# Antibody edits at the helical face of a STAS domain

The binder covers a mostly helical surface of the STAS domain-containing protein from Elstera, where small and hydrophobic residues lie among lysine and arginine side chains. The binder is an antibody Fv, and the target sequence may represent one domain of the full protein.

Target: MTHTYFLRGAFDAEAAANLRSDLEALANGDVPVELDMTEVDFLDSSGVGAIVFLYKRLLARKLGLTLVGANGQPARLLEFLRVPRVIPMTSASINL

Starting Fv: VH: EVHLLESGGNLVQPGGSLRLSCAASGFTFSDYDMSWVRQAPGKGLEWVSGVSDDGEYTDYADAVKGRFTITRDNSKNTLYLQMNSLRAEDTAIYYCAKTEDLVGLTFFDSWGQGTLVTVSS VL: DIQMTQSPSSLSASVGDRVTITCQASQDIFDFLAWYQQKPGKAPELRIYDASTLHTGVPSRFSGSGSGTDFTFTISSLQPEDIATYYCQQYFSFRPTFGPGTKVDIK

Backbone model:
């Protein structure tokens, strides 16, 4: 069982703060998480920090995080930071 | 046991150049990002520059960007900092630091003893 | 860059006292906060990371707490070997920044 959470628009410091309670809830869940980034058009260091926060909290509970559908500037930033070495990145889910 | 040993600190005049080295042992050097952190006499800590484990990605504090170049040689387990166009405000002890990072979000679990750079006219 | 502040700038306490140092970040840094101890004439040493996790080998009298913008470092019973300057450091952004430090002395 995997929980898919959808992100949209700019994922920056304001977005990370606004989504803090949702991110905390995902981190305290008991299933692996997919962050769907298909509709994310901007990502900065604060957004990456929020993603890493979720990853670290899930890992401590022996649960996985996958980034799904990242494209454009967000994907380029994540590749630049070598995120795929740590957090799996895949294309948008195609097996429904 | 992790050991980091800095060398190359010296007295130089403003506008001069200096190259720092950090010899690493006790861990697989090529698995870890590395940084330089400096501390002016009687002052706090300031991150200067970092380099990824494979050497392909670097970043610099605004105060040193364009003047300092961080490099590493994984075959020699050595980190370098080339410092050009030195200014009086670059006077500091320079520490080599082993990072524990996750995607560039870095804290420093091991530090060398530092090497003193003095820039004065 | 994320600005870090610390309070107090210095303090003196007796052996056995509880010592509390605070650190504030200019924005929400979740729990991406480390604490370092720097003894006079020595390099800094990591004591706490992820706001509250003790680094390997650190005595249990040291603790950290907080998340978001406000963080606390505590020494439950000050010992003579704890004389040092203590720095917080954020690593939520790609360019780490340090607090200005808190000097702890024995009176």
């Amino acid at each position: 069982m995997t929980h898919t959470y959808f992100l949209r628009g700019a994922f920056d410091a304001e977005a990370a703060a606004n989504l803090r309670s949702d991110l905390e809830a995902l981190a305290n869940g008991d299933v692996p998480v997919e962050l769907d980034m298909t509709e994310v058009d901007f990502l900065d260091s604060s957004g990456v920090g929020a993603i890493v926060f979720l990853y670290k909290r899930l890992l401590a509970r022996k649960l996985g995080l996958t980034l799904v559908g990242a494209n454009g500037q967000p994907a380029r930033l994540l590749e630049f930071l070598r995120v795929p070495r740590v957090i799996p990145m895949t294309s948008a889910s195609i097996n429904l | 046991e992790v050991h980091l040993l800095e060398s190359g600190g010296n007295l130089v005049q403003p506008g001069g150049s200096l190259r720092l080295s950090c010899a690493a042992s006790g861990f697989t050097f090529s698995d870890y990002d590395m940084s330089w952190v400096r501390q002016a006499p009687g002052k706090g800590l300031e991150w200067v520059s970092g380099v990824s484990d494979d050497g392909e990605y670097t970043d610099y504090a605004d105060a040193v960007k364009g003047r300092f170049t961080i490099t590493r040689d994984n075959s020699k387990n050595t980190l370098y900092l080339q410092m050009n166009s030195l200014r009086a405000e670059d006077t500091a002890i320079y520490y080599c630091a082993k990072t524990e990072d996750l995607v560039g979000l870095t804290f420093f679990d091991s530090w060398g003893q530092g090497t003193l750079v003095t820039v004065s006219s | 860059d994320i600005q870090m502040t610390q309070s107090p700038s210095s303090l003196s306490a007796s052996v056995g006292d509880r010592v509390t140092i605070t650190c504030q970040a200019s924005q929400d840094i979740f729990d991406f906060l480390a604490w370092y101890q720097q003894k006079p004439g020595k390099a800094p040493e990591l004591r706490i990371y992820d706001a509250s996790t003790l680094h390997t080998g650190v005595p249990s009298r040291f603790s950290g707490s907080g998340s978001g913008t406000d963080f606390t470092f505590t020494i439950s019973s000050l010992q003579p070997e704890d004389i040092a300057t203590y720095y917080c450091q954020q690593y939520f952004s790609f360019r780490p920044t340090f607090g200005p430090g808190t000097k702890v002395d024995i009176k």

Numbering runs sequentially along each chain, without an antibody scheme. Every structure and binding outcome here is a computational estimate, and none has been measured. Each mutant is built from and compared with the reference, the best design so far, and its edits are kept only if it becomes the new reference.

## The central helix and flanking arginines

The first mutant is heavy-chain D53Q with light-chain F30V+F32L. D53 forms salt bridges with target R82 and R85, while the phenylalanines share target F53 and cover nearby helical surface. Predicted affinity decreases sharply. The complex cannot be modelled reliably, so the new contacts are unknown and no single edit can be blamed.

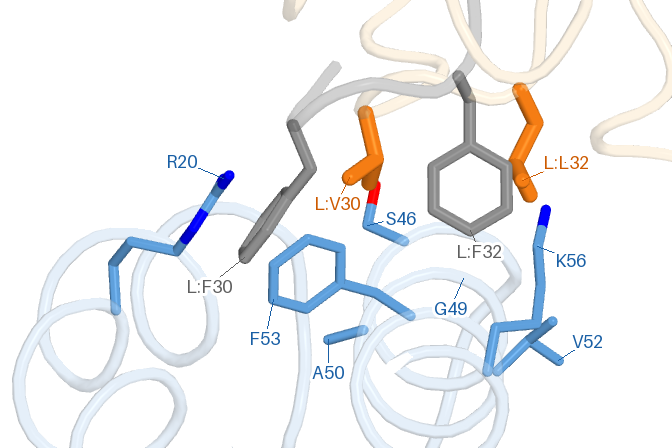
Light-chain F30V+F32L near target R20, V52 and F53, with old side chains gray, new ones orange and target residues blue. In every panel, a dashed line is a polar contact in that particular model; some don't hold up in repeat predictions, and the text doesn't count them.

Heavy-chain D101S+V103A alters CDR-H3, where D101 has no consistent target contact and V103 rests against target V52, V83 and V86. The modelled interaction gets stronger, and this mutant becomes the reference. S101 also stays clear of the target, and A103 only grazes it. The contacts do not explain the gain.

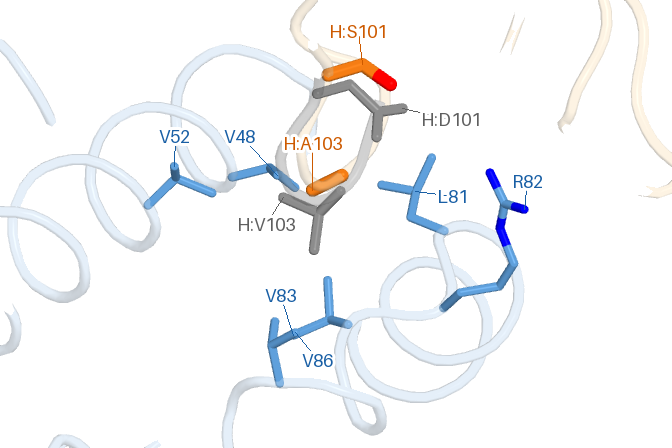
Heavy-chain D101S+V103A with target V52, V83 and V86.

Heavy-chain L102W comes with light-chain D28E+F32Y. L102 meets target V52, Y55, K56 and V86, D28 pairs with target R20, and F32 covers target G49, V52 and F53. The mutant is predicted to bind far more weakly. W102 reaches target V83 and I87, E28 keeps the salt bridge, and Y32 hydrogen-bonds to the target backbone. Light-chain Q27 and F94 lose contacts, suggesting that the larger residues shift the fit.

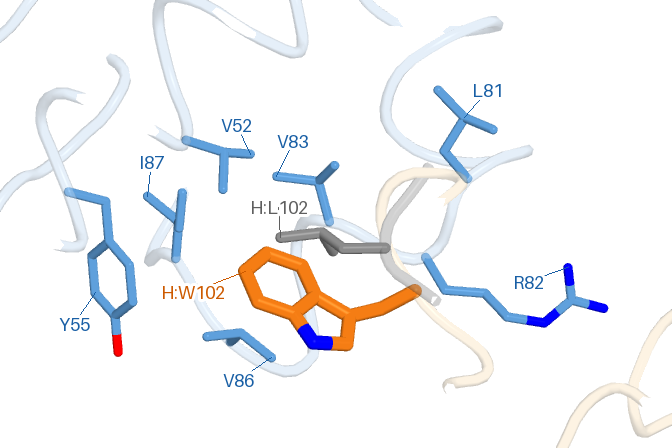
Heavy-chain L102W near target V52, Y55 and I87, with the old binder superimposed on the new pose.

Heavy-chain D53Q with light-chain D28S replaces the acids that pair with target R82 and R85, and with target R20, respectively. Predicted affinity decreases. Q53 only brushes R85, and S28 holds R20 through a hydrogen bond. Neutral side chains probably compensate these positive charges less well.

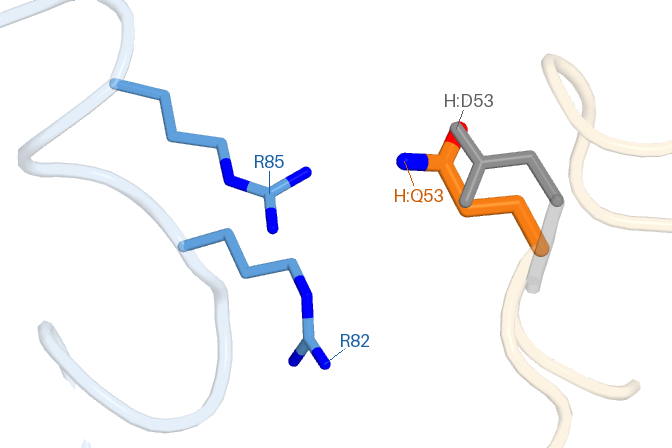
Heavy-chain D53Q beside target R82 and R85.

## Around target S45 and L81

In light-chain F92V+S93L, the original F92 lies over target S46 and G49, and S93 skims target S45. The modelled interaction gets much weaker. V92 makes little contact, while L93 reaches target S45, V48 and L81, and light-chain F94 loses V48. Valine may be too short to cover the flat surface that a glycine leaves on a helix.

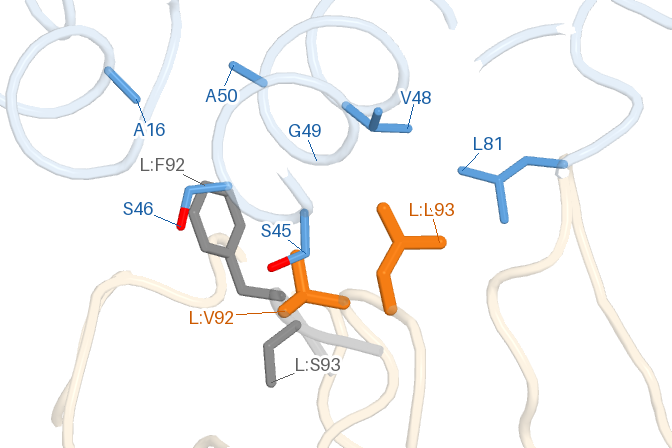
Light-chain F92V+S93L with target S45, S46, G49 and L81.

Heavy-chain L102I+G104H is combined with light-chain F94T. L102 sits against target V52, Y55, K56 and V86, G104 has no regular partner, and F94 contacts target S45, V48, L77 and L81. Predicted affinity increases, making this the reference. I102 keeps all but V86, and H104 settles against L81 as T94 largely withdraws. Target R82 trades heavy-chain D33 for D54. Shifting bulk between the loops may improve the fit, though no edit is isolated.

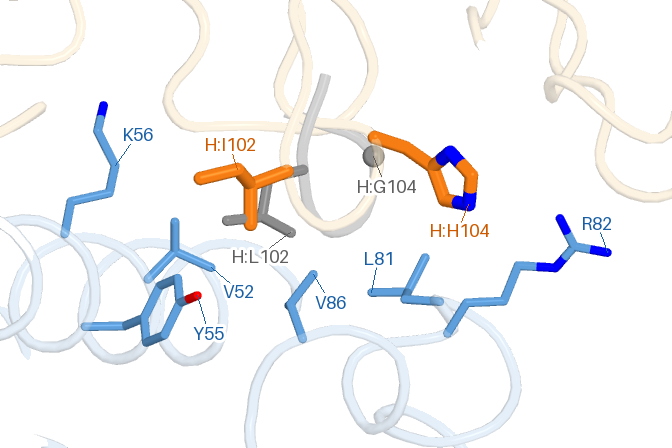
Heavy-chain L102I+G104H with target V52, Y55, K56 and L81.

Heavy-chain D54E+H104L changes the residues now engaging target R82 and L81, respectively. A large decrease in predicted affinity follows. L104 still meets L81, but E54 loses the salt bridge, and neighbouring charge pairs rearrange. Glutamate keeps the charge, so its extra length may be the difficulty, although leucine could contribute.

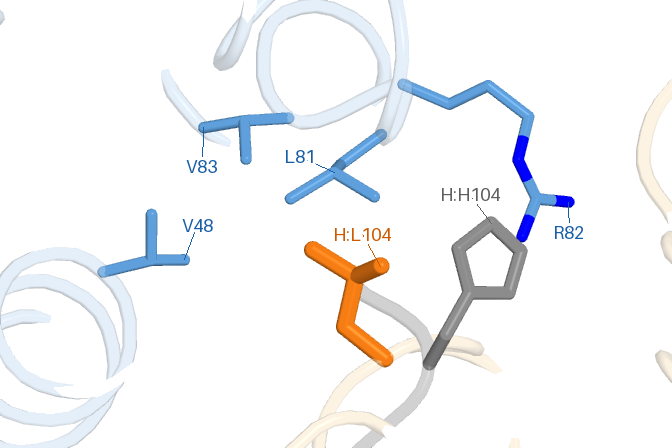
Heavy-chain H104L near target V48, L81 and R82.

Light-chain F32S+S93T replaces a ring lying on target V52, F53 and K56, and a serine in faint contact with target S45. This mutant is predicted to bind more tightly and becomes the reference. S32 has no lasting contact, but T93 fits against target S45 and S46. Light-chain T94 now hydrogen-bonds to S45 through backbone and side chain and rests on target L81. A better-seated CDR-L3 plausibly outweighs the lost aromatic packing.

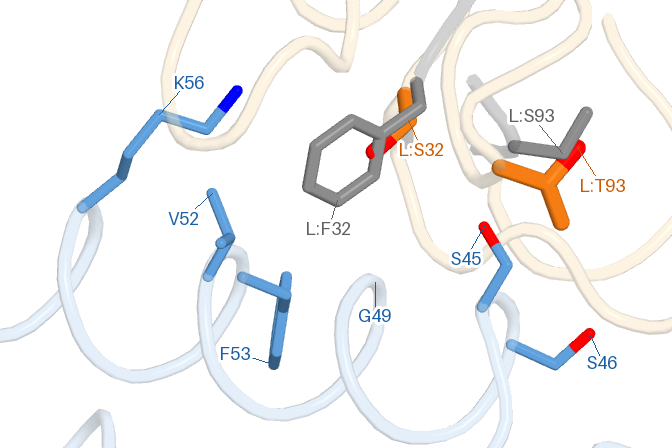
Light-chain F32S+S93T with target S45, S46, V52 and F53.

## The R82 loop and its surroundings

Heavy-chain S52D+Y57M accompanies light-chain T93S. S52 grazes target R82, Y57 covers target F80 and L81, and T93 meets target S45 and S46. The modelled interaction gets weaker. D52 gains a salt bridge to R82, but M57 retains only F80, and light-chain T94 loses its hold on S45 and L81. This fits the idea that threonine at 93 helps position its neighbour.

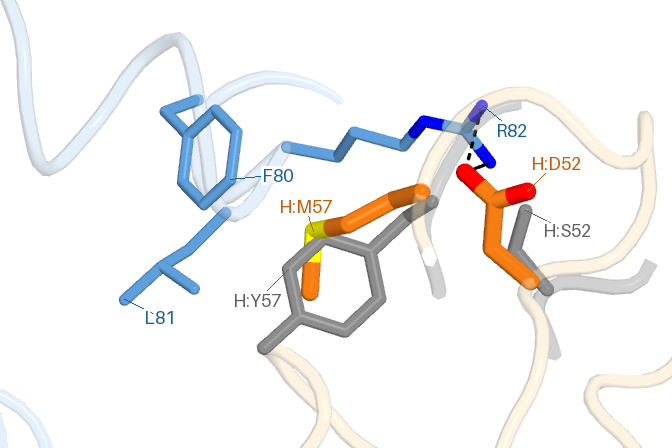
Heavy-chain S52D+Y57M beside target F80, L81 and R82.

Heavy-chain D54N+I102T alters an acid paired with target R82 and a hydrophobic residue against target V52, Y55 and K56. Predicted affinity decreases. N54 touches R82 without a salt bridge, and T102 makes only glancing contact with target V86. Lost charge and lost hydrophobic coverage may both count.

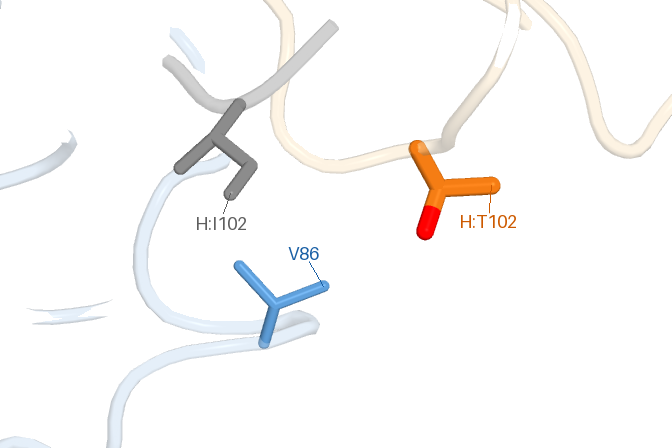
Heavy-chain I102T near target V86, with the old binder overlaid on the new pose.

## The rim and the helix from S45 to K56

Light-chain Q27I+T94I replaces side chains that hydrogen-bond to target S46 and S45, respectively. Predicted affinity is essentially unchanged, and the reference stays. I27 makes little contact, while I94 keeps the backbone bond and lies against target S45 and L81. Its packing may offset the missing side-chain bonds.

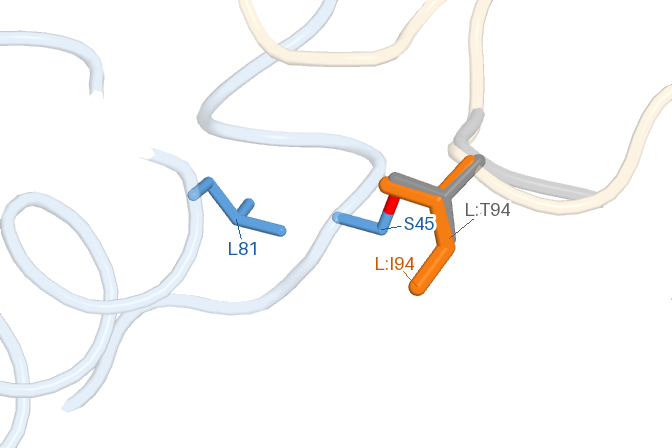
Light-chain T94I with target S45 and L81.

In light-chain Q27F+D50Y, the old residues provide a hydrogen bond to target S46 and a salt bridge to target K56. The mutant is predicted to bind more weakly. F27 leans on target A13, and Y50 lies along K56 and hydrogen-bonds to it. These contacts probably do not repay the polar ones removed, especially the charge pair.

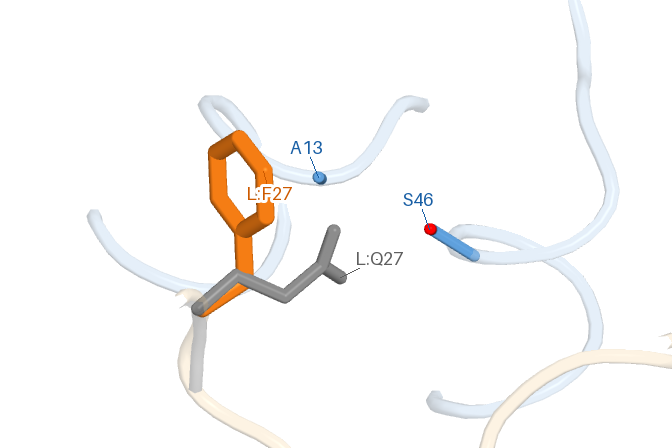
Light-chain Q27F near target A13 and S46.

Heavy-chain E56R+L105Y changes a glutamate at the edge of target R82 and a leucine against target V48 and V52. The modelled interaction weakens. Y105 adds hydrogen bonds to target S45 and G49, but light-chain T94 loses its side-chain bond to S45. Competition for that serine could be responsible, as could the positive R56 sitting near R82.

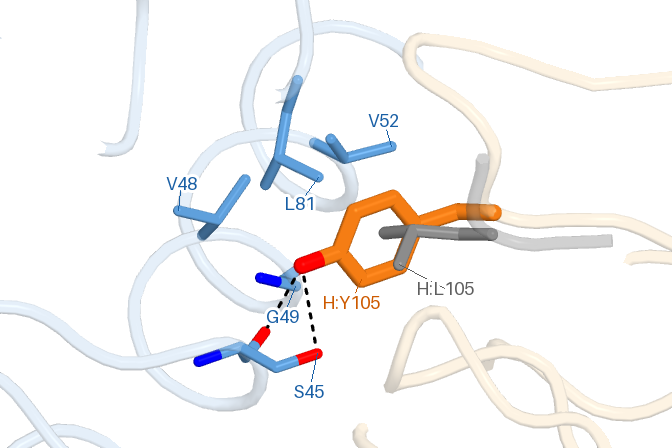
Heavy-chain L105Y with target S45, V48, G49 and V52.

Heavy-chain Y57M returns, now with light-chain D28L. Y57 covers target F80 and L81, while D28 touches target A17 and pairs with target R20. Predicted affinity holds about level, so neither edit is kept. M57 contacts F80, L28 lies against A17 and R20, and light-chain F30 shifts toward target E24. Packing along the arginine may substitute for the salt bridge.

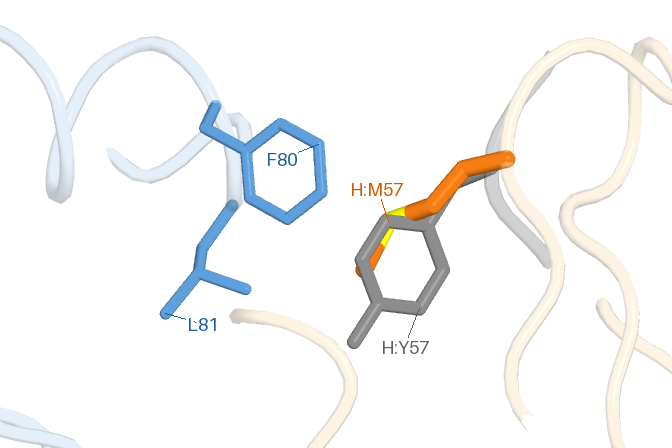
Heavy-chain Y57M beside target F80 and L81.

## Aromatic contacts across the interface

For heavy-chain H104F+F107Y, the histidine starts against target L81, and F107 has no persistent target contact. The modelled interaction is about as strong as before, leaving the reference in place. F104 meets target L81 and R82, while Y107 remains unengaged. Either ring appears to suit position 104.

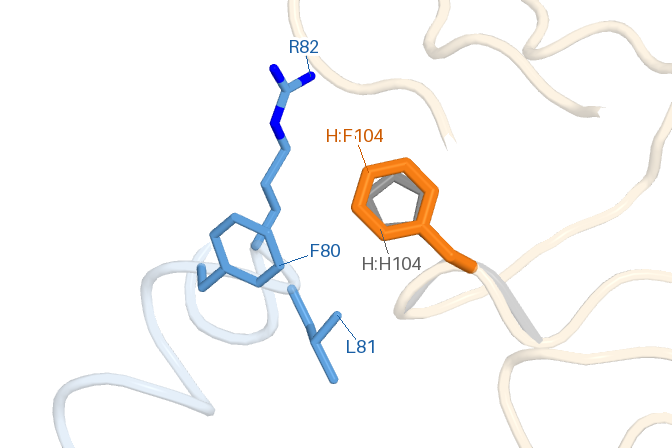
Heavy-chain H104F with target F80, L81 and R82.

Heavy-chain Y57F with light-chain F92Y removes a hydroxyl from the ring on target F80 and L81 and adds one to the ring on target S46, G49 and A50. Predicted affinity decreases steeply. Both rings keep their partners, and Y92 hydrogen-bonds to the target backbone, but light-chain T94 loses its side-chain bond to target S45. The added hydroxyl may disturb a close fit, though a cost from Y57F cannot be excluded.

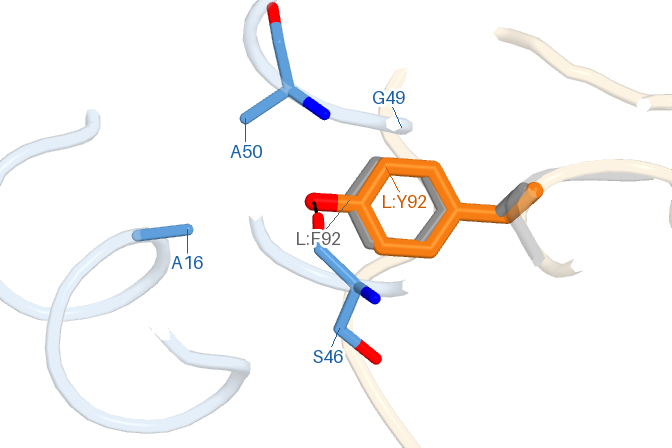
Light-chain F92Y near target S46, G49 and A50.

Heavy-chain Y57F is also tried with light-chain F30L+D31Y. Y57 lies on target F80 and L81, F30 spans target A16, R20, L23, A50 and F53, and D31 touches that same F53. The mutant is predicted to bind much more weakly. F57 keeps its contacts and Y31 hydrogen-bonds to target E24, but L30 loses A16 and L23, and light-chain T94 loses its bonds to target S45. An underfilled site at position 30 may unsettle the light chain, although Y57F again clouds the attribution.

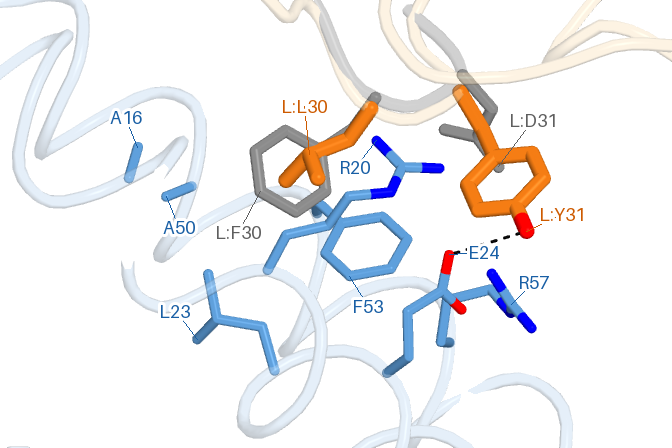
Light-chain F30L+D31Y with target A16, L23, E24 and F53.

## The whole interface

The best design carries heavy-chain D101S+L102I+V103A+G104H and light-chain F32S+S93T+F94T. It is predicted to bind far more tightly than the starting Fv, and its interface is modelled with confidence.

Final Fv: VH: EVHLLESGGNLVQPGGSLRLSCAASGFTFSDYDMSWVRQAPGKGLEWVSGVSDDGEYTDYADAVKGRFTITRDNSKNTLYLQMNSLRAEDTAIYYCAKTESIAHLTFFDSWGQGTLVTVSS VL: DIQMTQSPSSLSASVGDRVTITCQASQDIFDSLAWYQQKPGKAPELRIYDASTLHTGVPSRFSGSGSGTDFTFTISSLQPEDIATYYCQQYFTTRPTFGPGTKVDIK

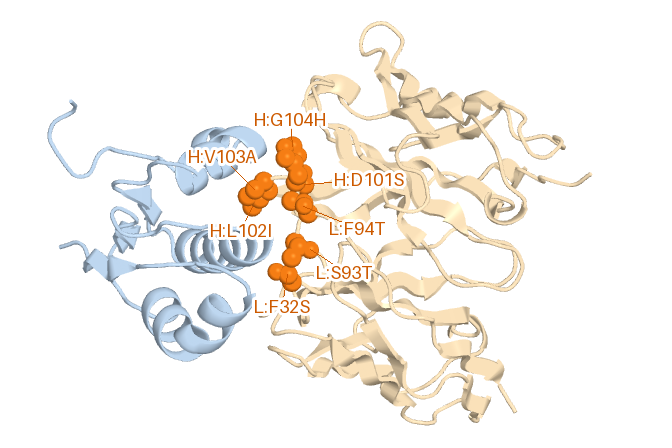
The final complex, with the target pale blue, the binder pale orange and side chains that differ from the start as orange spheres.

Because every mutant combines edits, preferences at single positions are inferences. Around the target's basic residues, the predictions favor aspartates: heavy-chain D53 and D54 at the R82 and R85 patch, and light-chain D50 at K56. Light-chain 28, facing target R20, appears to accept leucine as well as aspartate.

Across the helices, they favor phenylalanine at light-chain 30 and 92, aliphatic residues at heavy-chain 102 and 105, and a ring at heavy-chain 104 against target L81. Heavy-chain Y57 covers target F80, where methionine may also serve. Threonines at light-chain 93 and 94 suit target S45, with isoleucine tolerated at 94, and small residues suffice at heavy-chain 103 and light-chain 32.

The predictions argue against neutralizing or lengthening the acids that bridge to target R82, shrinking light-chain F30 or F92, and adding tyrosines whose new hydrogen bonds come at the expense of the fit around target S45 and S46.